Substitutions in an antibody Fv against a DUF7662 domain

The surface covered by this antibody Fv consisted mainly of a helical stretch of the target and the loops beside it, with a few strand residues, and it mixed charged, small polar and aromatic side chains. The target was a DUF7662 domain-containing protein from Chloroflexota, of which the sequence shown may be a single domain. All structures and binding effects were model predictions, and experiments might show something different.

Target sequence: MMAGKYTPLENYLRDLPTTQREITLSFQQIEKILNSNLPSSAYEDRRWWDHEKEGNHVNGRSWTNAGWKIDEVNFKKEQVKLVRVG

Starting Fv: VH: QVQLQQWGAGLLKPSETLSLTCAVYGGSFSGYIWSWIRQPPGKGLEWIGEINDNGSTTYNPSLKSRVTMSVDTSKNQFSLKVSSVTAADTAVYFCARVDYPELNMDVWGKGTTVTVSS VL: QSVLTQPPSASGTPGQRVSISCSGSSSLLAGHMVWWYQQLPGTAPKLLIFIRRGEPSGVPDRFSGSKSGTSASLAISGLRSEDEADYYCAALESNTSVRVFGTGTKVTVL

Computed backbone of the complex, before any changes:
């Protein structure tokens, strides 16, 4: 699928101020940004967040395209920390 | 519907390498994760590892040093090798499909009995 | 390292309700999916039910599941002779993507 399901997340991250070097988002905040539910693997499996290990996964392209990478995933708190690349 | 057919040598001597293959029929190979699970006689299930269609692997830490998995996308097949086998590797070995992104092991092969003799 | 512990056996007579527990660490069970697999004698396991965020999915009428803290449970209502099988819970270690099967429970219909 080449759908734009994750385009809203890409745009959200791209629109953050360039001086902001990190952000922590809850899975629920991401779902609100997407106007869609995250899959089971996002809630359960680090591999979903690790775009380098899952190849050219559509979700990985969204934050990578916006110049961000996953720093930490906290499955108990249902949160992800992203940091700006560069 | 989707079926998994598996094969390989069923009788090994200690120190040999176990080699099993699983072929996917009636469904897509790409977009799924492929797994191997084993069950020693009279005992429970032990997850061995899994491999995605890009060749990325995740292995059970207790077996990782002896296990290699691979895919052959041209044949819709994935394979397991376990080196340096002992009697503890005697088991029925199953291949399975993992539905992604839901993570369900929703299709299983029928199993291959592997016996490691003395 | 991570273990899902189940009772080795459970039994009931036809029509009874049988419950199977599955215990593990909070990192493995709290807030996470649990799968239950049924293995009929001499066959491969098959996915029976999974519980996501406390809600069961893929449920046959007589099989139900629940999760609370470090424990999960499978219940079989209206026990039938064809339910005589081994049952395994399973979970995923989220940070390593390592799957863990429970120790297994043999259900006997008396």
């Amino acid at each position: 699928m080449m759908a734009g399901k994750y385009t809203p997340l890409e745009n959200y991250l791209r629109d953050l101020p360039t001086t902001q070097r990190e952000i922590t988002l809850s899975f629920q905040q991401i779902e609100k940004i997407l106007n869609s539910n995250l899959p089971s693997s996002a809630y359960e499996d680090r591999r979903w967040w690790d775009h380098e290990k899952e190849g050219n996964h559509v979700n990985g392209r969204s934050w990578t395209n916006a110049g961000w990478k996953i720093d930490e995933v906290n499955f108990k708190k249902e949160q992800v920390k992203l940091v700006r690349v560069g | 519907q989707v079926q998994l057919q598996q094969w390989g040598a069923g009788l090994l001597k200690p120190s040999e390498t176990l080699s099993l293959t699983c072929a996917v029929y009636g469904g897509s190979f790409s977009g799924y994760i492929w797994s191997w699970i084993r069950q020693p006689p009279g005992k429970g299930l032990e997850w061995i590892g899994e491999i995605n269609d890009n060749g990325s692997t995740t292995y059970n830490p207790s077996l990782k040093s002896r296990v290699t998995m691979s895919v052959d996308t041209s044949k819709n097949q994935f394979s397991l090798k376990v080196s340096s086998v002992t009697a503890a590797d005697t088991a029925v070995y199953f291949c399975a499909r993992v539905d992604y992104p839901e993570l369900n092991m929703d299709v299983w092969g029928k199993g291959t009995t592997v016996t490691v003799s003395s | 390292q991570s273990v899902l512990t189940q009772p080795p056996s459970a039994s009931g007579t036809p029509g009874q309700r049988v419950s199977i527990s599955c215990s593990g660490s909070s990192s493995l069970l709290a807030g996470h999916m649990v799968w239950w697999y049924q293995q009929l004698p001499g066959t491969a396991p098959k996915l029976l039910i999974f519980i996501r965020r406390g809600e069961p999915s893929g449920v046959p009428d007589r099989f139900s599941g629940s999760k609370s803290g470090t424990s999960a449970s499978l219940a079989i209502s209206g026990l039938r002779s064809e339910d005589e099988a081994d049952y395994y819970c399973a979970a995923l270690e989220s940070n390593t993507s390592v799957r863990v099967f429970g120790t297994g429970t043999k259900v006997t219909v008396l």

Residues were numbered sequentially along each chain, without an antibody numbering scheme. Each design was made from, and compared with, the best design up to that point, called the baseline.

Design 1. Light-chain R to W at position 53, with light-chain S to M at position 97, gave a large predicted loss. In the baseline, R53 in CDR-L2 lay against target Y43 and hydrogen-bonded to it, while S97 in CDR-L3 hydrogen-bonded to target D45 and R47. The variant could not be placed reliably on the target, so its contacts were unknown. Methionine lacks the serine hydroxyl and tryptophan the flexibility of arginine, so either change could have been responsible. The starting Fv remained the baseline.

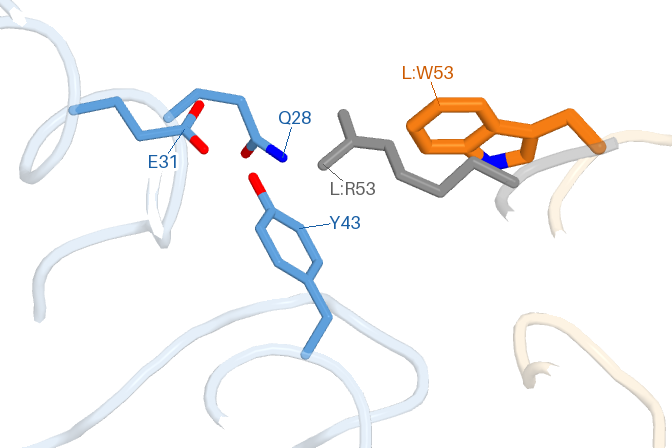
Light-chain R to W at position 53, overlaid on the baseline pose, with the old side chain in gray, the new one in orange and target Q28, E31 and Y43 in blue. Each close-up shows one of several predicted models, with close polar atoms joined by dashes; the text follows the consensus of the predictions, so the two can differ.

Design 2. Heavy-chain N to I at position 52 and light-chain M to A at position 33 left predicted binding about the same. The isoleucine, in CDR-H2, rested against target E54, whereas the asparagine had no steady partner. In CDR-L1, alanine kept both the packing and the backbone hydrogen bond that methionine had made with target E44, suggesting that these contacts did not need a long side chain. Neither substitution was retained.

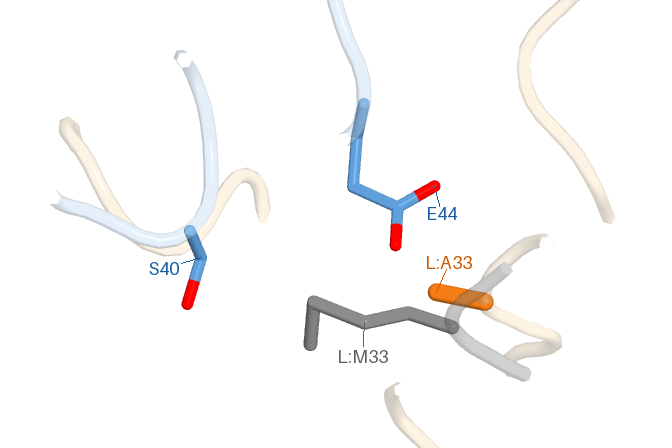
Light-chain M to A at position 33, with target S40 and E44.

Design 3. Light-chain R to Y at position 53 and S to D at position 97 produced a large predicted loss and were discarded. No dependable binding arrangement emerged. Aspartate might have complemented target R47, but it would also have put a negative charge beside target D45, the other partner of the neutral serine. Disruption of the arginine's contact with target Y43 was another possible cause.

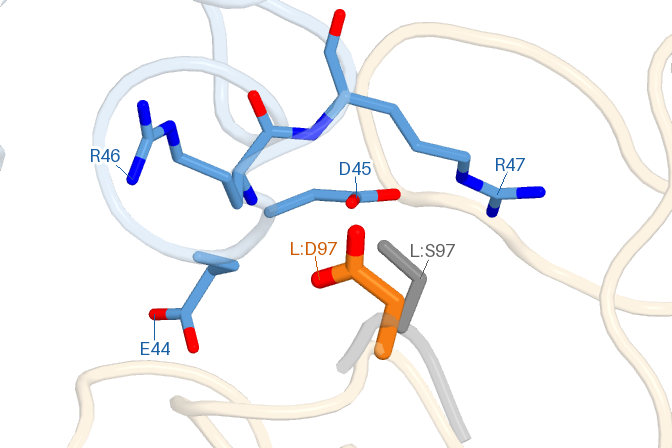
Light-chain S to D at position 97, overlaid on the baseline pose, with target E44, D45, R46 and R47.

Design 4. Combining light-chain H to Y at position 32 with light-chain N to M at position 95 led to a large predicted loss, and the baseline stood. H32 in CDR-L1 had packed against target E44 and hydrogen-bonded to it, and N95 in CDR-L3 had contacted target F75. The larger tyrosine may have fitted poorly beside E44, but the modelled complex was too uncertain to establish a cause.

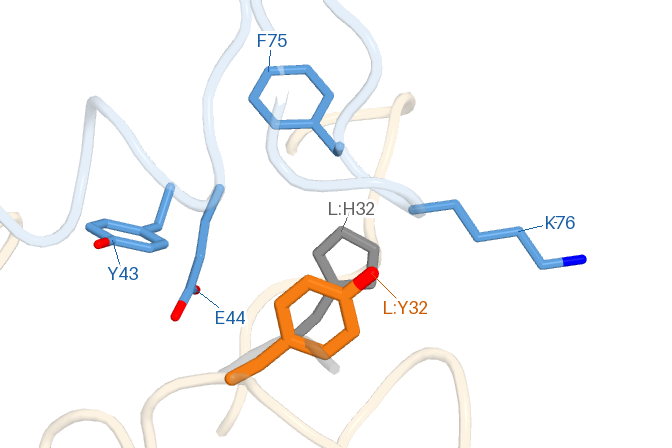
Light-chain H to Y at position 32, with target Y43, E44, F75 and K76.

Design 5. Light-chain A to E at position 30 and N to Y at position 95 gave a predicted gain. Position 30, in CDR-L1, made no steady target contact with either side chain. Y95 kept the packing against target F75 and added a hydrogen bond to its backbone, while light-chain M33 gained contact with target S40. An aromatic ring tipped with a hydroxyl plausibly suited both the phenylalanine and its polar main chain, although the two substitutions were not tested separately. This design became the baseline.

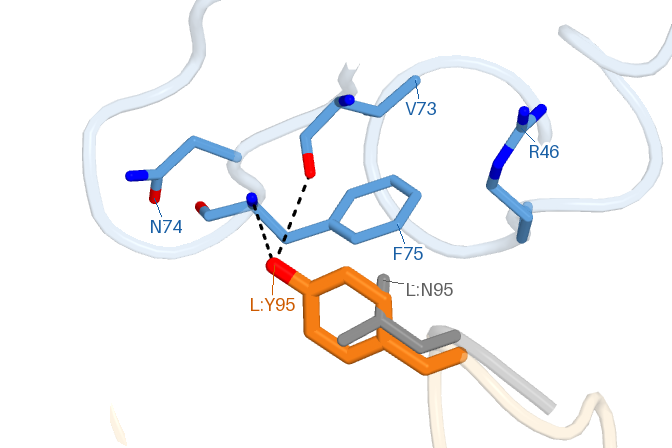
Light-chain N to Y at position 95, with target R46, V73, N74 and F75.

Design 6. Heavy-chain I to Y at position 33, paired with light-chain M to A at position 33, resulted in a predicted loss. The tyrosine, in CDR-H1, packed against target R47, which isoleucine had only grazed. The alanine held on to target E44 but lacked the methionine's contact with S40. Light-chain L92 also lost its packing with E44, and light-chain S94 its hydrogen bonds to the target backbone at E44 and R46, although light-chain Y95 took up a bond to R46. These losses may have outweighed the added packing, and the pair was dropped.

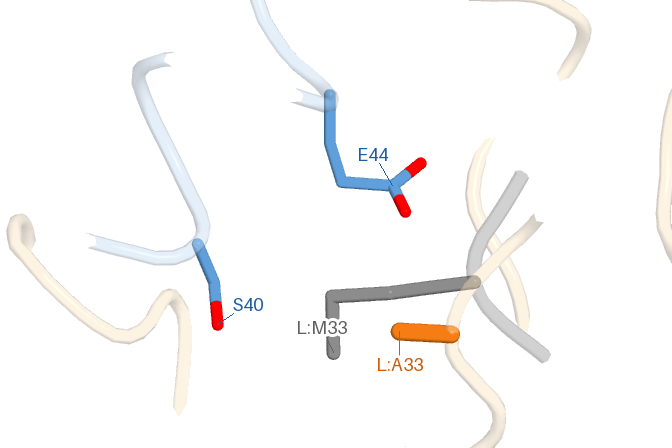
Light-chain M to A at position 33, beside target S40 and E44.

Design 7. Heavy-chain I to Y at position 33 and P to D at position 101 yielded a predicted gain. Y33 lay against target R47 and E54 and hydrogen-bonded to the latter. In CDR-H3, D101 preserved the proline's backbone hydrogen bonds with target S40 and S41 and added packing against P39. Heavy-chain N52 gained a bond to E54, and heavy-chain Y100 gained contacts with target S41 and H57, while light-chain L92 lost contact with target E44. Broader heavy-chain engagement probably explained the result, though neither substitution could be credited alone. Both were carried forward.

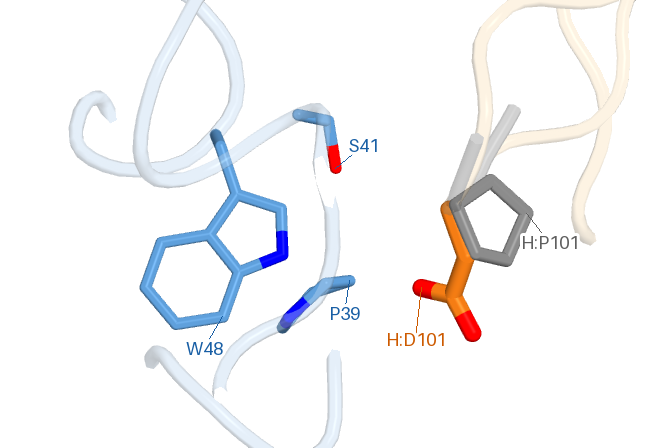
Heavy-chain P to D at position 101, with target P39, S41 and W48.

Design 8. The single heavy-chain substitution E to T at position 102 brought a predicted gain and entered the baseline. The glutamate, in CDR-H3, had hydrogen-bonded to target S40, whereas threonine only brushed that residue, so the contacts did not explain the improvement. One possibility was that a shorter, neutral side chain was easier to accommodate next to the acidic heavy-chain D101.

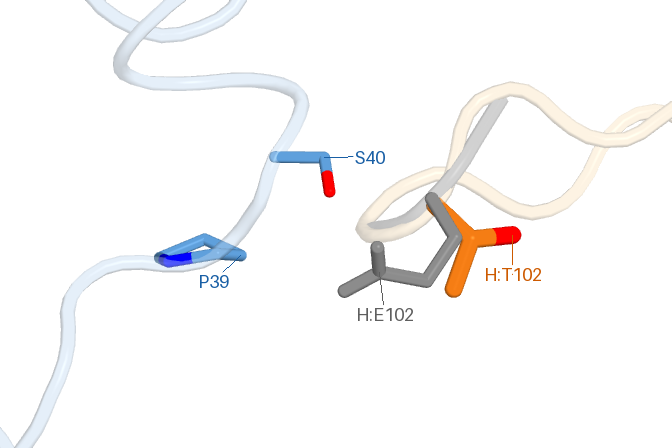
Heavy-chain E to T at position 102, with target P39 and S40.

Design 9. With light-chain R to S at position 52 and S to R at position 97, there was a large predicted loss. R52 in CDR-L2 had made only marginal contact with target L38, S40 and Y43, while S97 had hydrogen-bonded to target D45 and R47. The variant's placement was unresolved. A long, positive side chain at position 97 might have crowded and repelled R47, but an effect of position 52 could not be excluded. The baseline was unchanged.

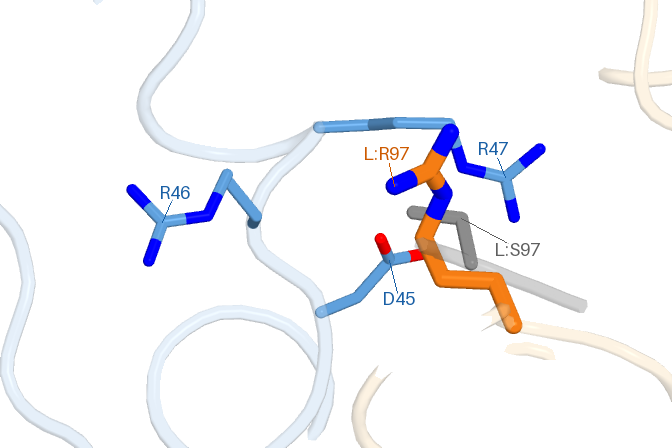
Light-chain S to R at position 97, with target D45, R46 and R47.

Design 10. Heavy-chain N to L at position 54 made no appreciable difference to predicted binding and was not kept. The asparagine, in CDR-H2, had hydrogen-bonded to the backbone of target E54, and leucine replaced this with glancing contacts along the target loop from K53 to N56. The hydrogen bond therefore seemed to contribute little, or to be offset by those contacts.

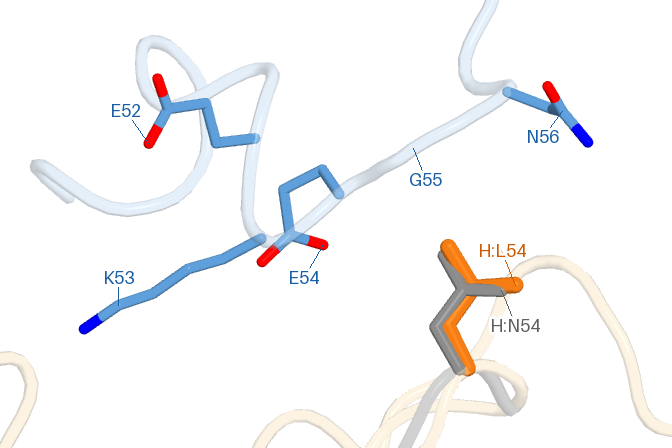
Heavy-chain N to L at position 54, with the target segment from E52 to N56.

Design 11. Heavy-chain D to W at position 53 and light-chain S to I at position 94 together caused a predicted loss. The tryptophan reached target H57 from a CDR-H2 position that had lacked a steady contact, and heavy-chain Y100 gained a hydrogen bond to target N59. In CDR-L3, isoleucine packed against target E44 and F75 and kept the main-chain bond with R46, but lost the serine's bond to the E44 backbone. Covering that polar group with a nonpolar side chain may have been costly, although the tryptophan could also have contributed. Neither was adopted.

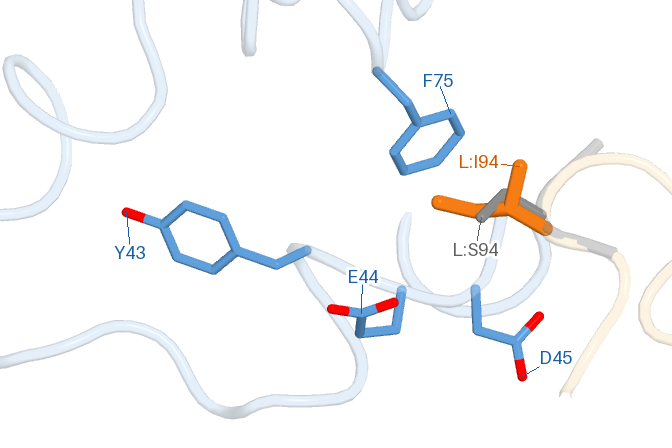
Light-chain S to I at position 94, with target Y43, E44, D45 and F75.

Design 12. For heavy-chain D to E at position 101 with light-chain S to G at position 97, the outcome was a predicted loss. Glutamate reproduced the aspartate's contacts, but glycine gave up the hydrogen bonds to target D45 and R47. Heavy-chain L103 and light-chain L92 also lost their packing against D45, and light-chain S94 its bond to the backbone of target E44, while light-chain Y95 gained contacts with target E44 and R46. Removing the serine side chain appeared to loosen the surrounding interface. The baseline was retained.

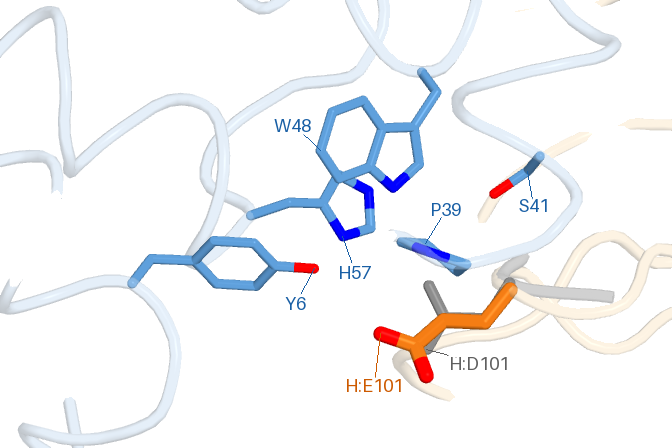
Heavy-chain D to E at position 101, with target Y6, P39, S41, W48 and H57.

Design 13. Heavy-chain Y to F at position 100 and D to E at position 101 were predicted to be roughly neutral and were not carried forward. Like tyrosine, F100 lay against target W48 and H57 and bonded through its backbone to S41, so the hydroxyl seemed dispensable. E101 again kept the contacts with target P39, S40 and S41. This tolerance pointed to the glycine as the likelier source of the loss in design 12.

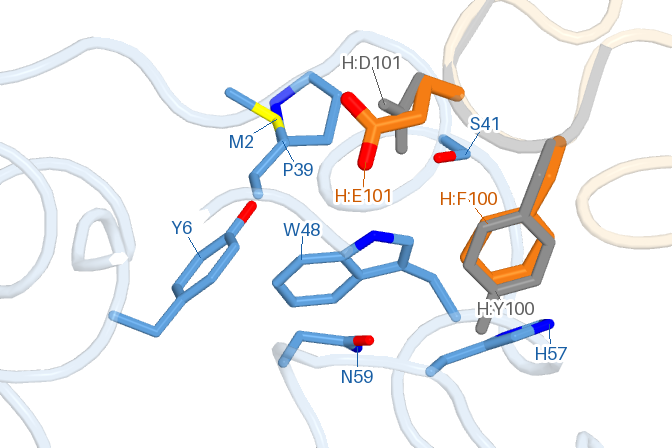
Heavy-chain Y to F at position 100 and D to E at position 101, with target residues including P39, S41, W48 and H57.

Design 14. Heavy-chain E to W at position 50, together with light-chain Y to F at position 95, incurred a large predicted loss. E50 in CDR-H2 had formed a salt bridge with target R47, whereas tryptophan scarcely reached R47 or D45. Light-chain S97 lost its bond to R47 and heavy-chain L103 its packing with D45, although heavy-chain S56 and T58 formed new bonds to R47. F95 still rested against target F75 but no longer bonded to its backbone. The missing salt bridge was a likely cause, though its effect could not be separated from that of the missing hydroxyl. Both substitutions were set aside.

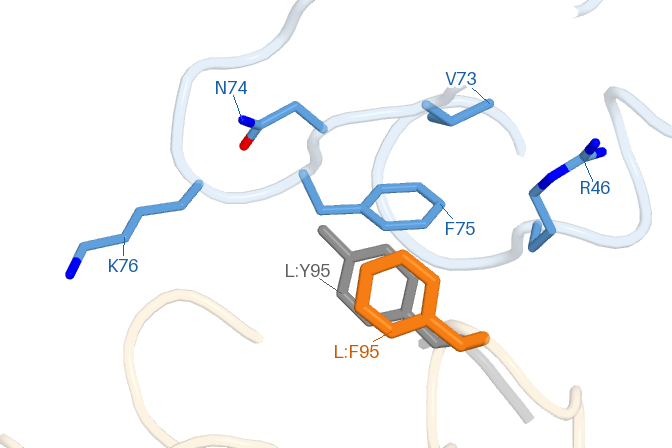
Light-chain Y to F at position 95, with target R46, V73, N74, F75 and K76.

Design 15. Heavy-chain S to Y at position 56 and light-chain S to Q at position 97 gave a large predicted loss, leaving the baseline in place. Y56 in CDR-H2 packed against target K53 and hydrogen-bonded to it, where serine had made no steady contact. Q97 still touched target R47 but bonded to neither it nor D45. Glutamine, though polar, was perhaps too long to reproduce the serine's geometry.

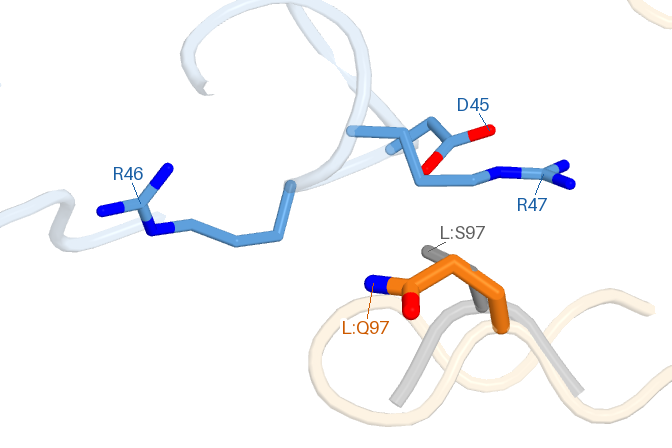
Light-chain S to Q at position 97, with target D45, R46 and R47.

Design 8 was the best overall, with a confidently modelled interface and a large predicted gain over the starting Fv. It carried light-chain A to E at position 30 and N to Y at position 95, and heavy-chain I to Y at position 33, P to D at position 101 and E to T at position 102.

Final Fv: VH: QVQLQQWGAGLLKPSETLSLTCAVYGGSFSGYYWSWIRQPPGKGLEWIGEINDNGSTTYNPSLKSRVTMSVDTSKNQFSLKVSSVTAADTAVYFCARVDYDTLNMDVWGKGTTVTVSS VL: QSVLTQPPSASGTPGQRVSISCSGSSSLLEGHMVWWYQQLPGTAPKLLIFIRRGEPSGVPDRFSGSKSGTSASLAISGLRSEDEADYYCAALESYTSVRVFGTGTKVTVL

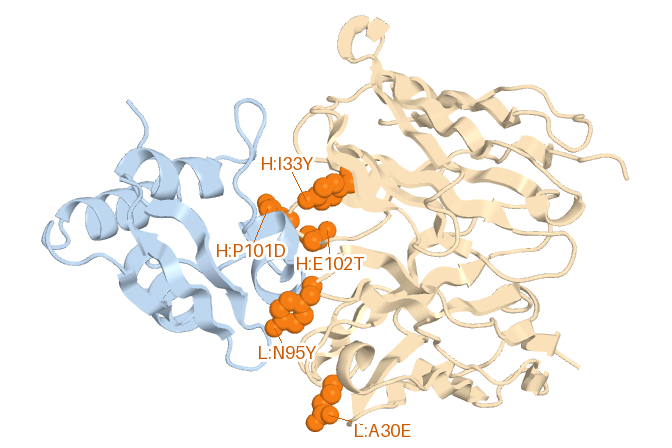
The final complex, with the target in pale blue, the Fv in pale orange and side chains that differ from the start as orange spheres.

Around target D45 and R47, the predictions favored an acidic side chain at heavy-chain 50 and a small hydroxyl-bearing one at light-chain 97. Every design replacing that serine, whether with M, D, R, G or Q, showed a predicted loss, although each carried a second substitution. Serine at light-chain 94 and tyrosine at light-chain 95 appeared suited to the target backbone at E44 and F75. Light-chain H32 and R53, facing target E44 and Y43, also seemed worth preserving, on less certain evidence.

Elsewhere in the heavy chain, the favored arrangement placed tyrosine at 33 against target R47, an aromatic ring at 100 against W48 and H57, either acidic residue at 101 with its backbone bonded to S40 and S41, and threonine in preference to glutamate at 102. The predictions argued against trading the close polar contacts along target E44 to R47 for bulk, even when new contacts formed elsewhere.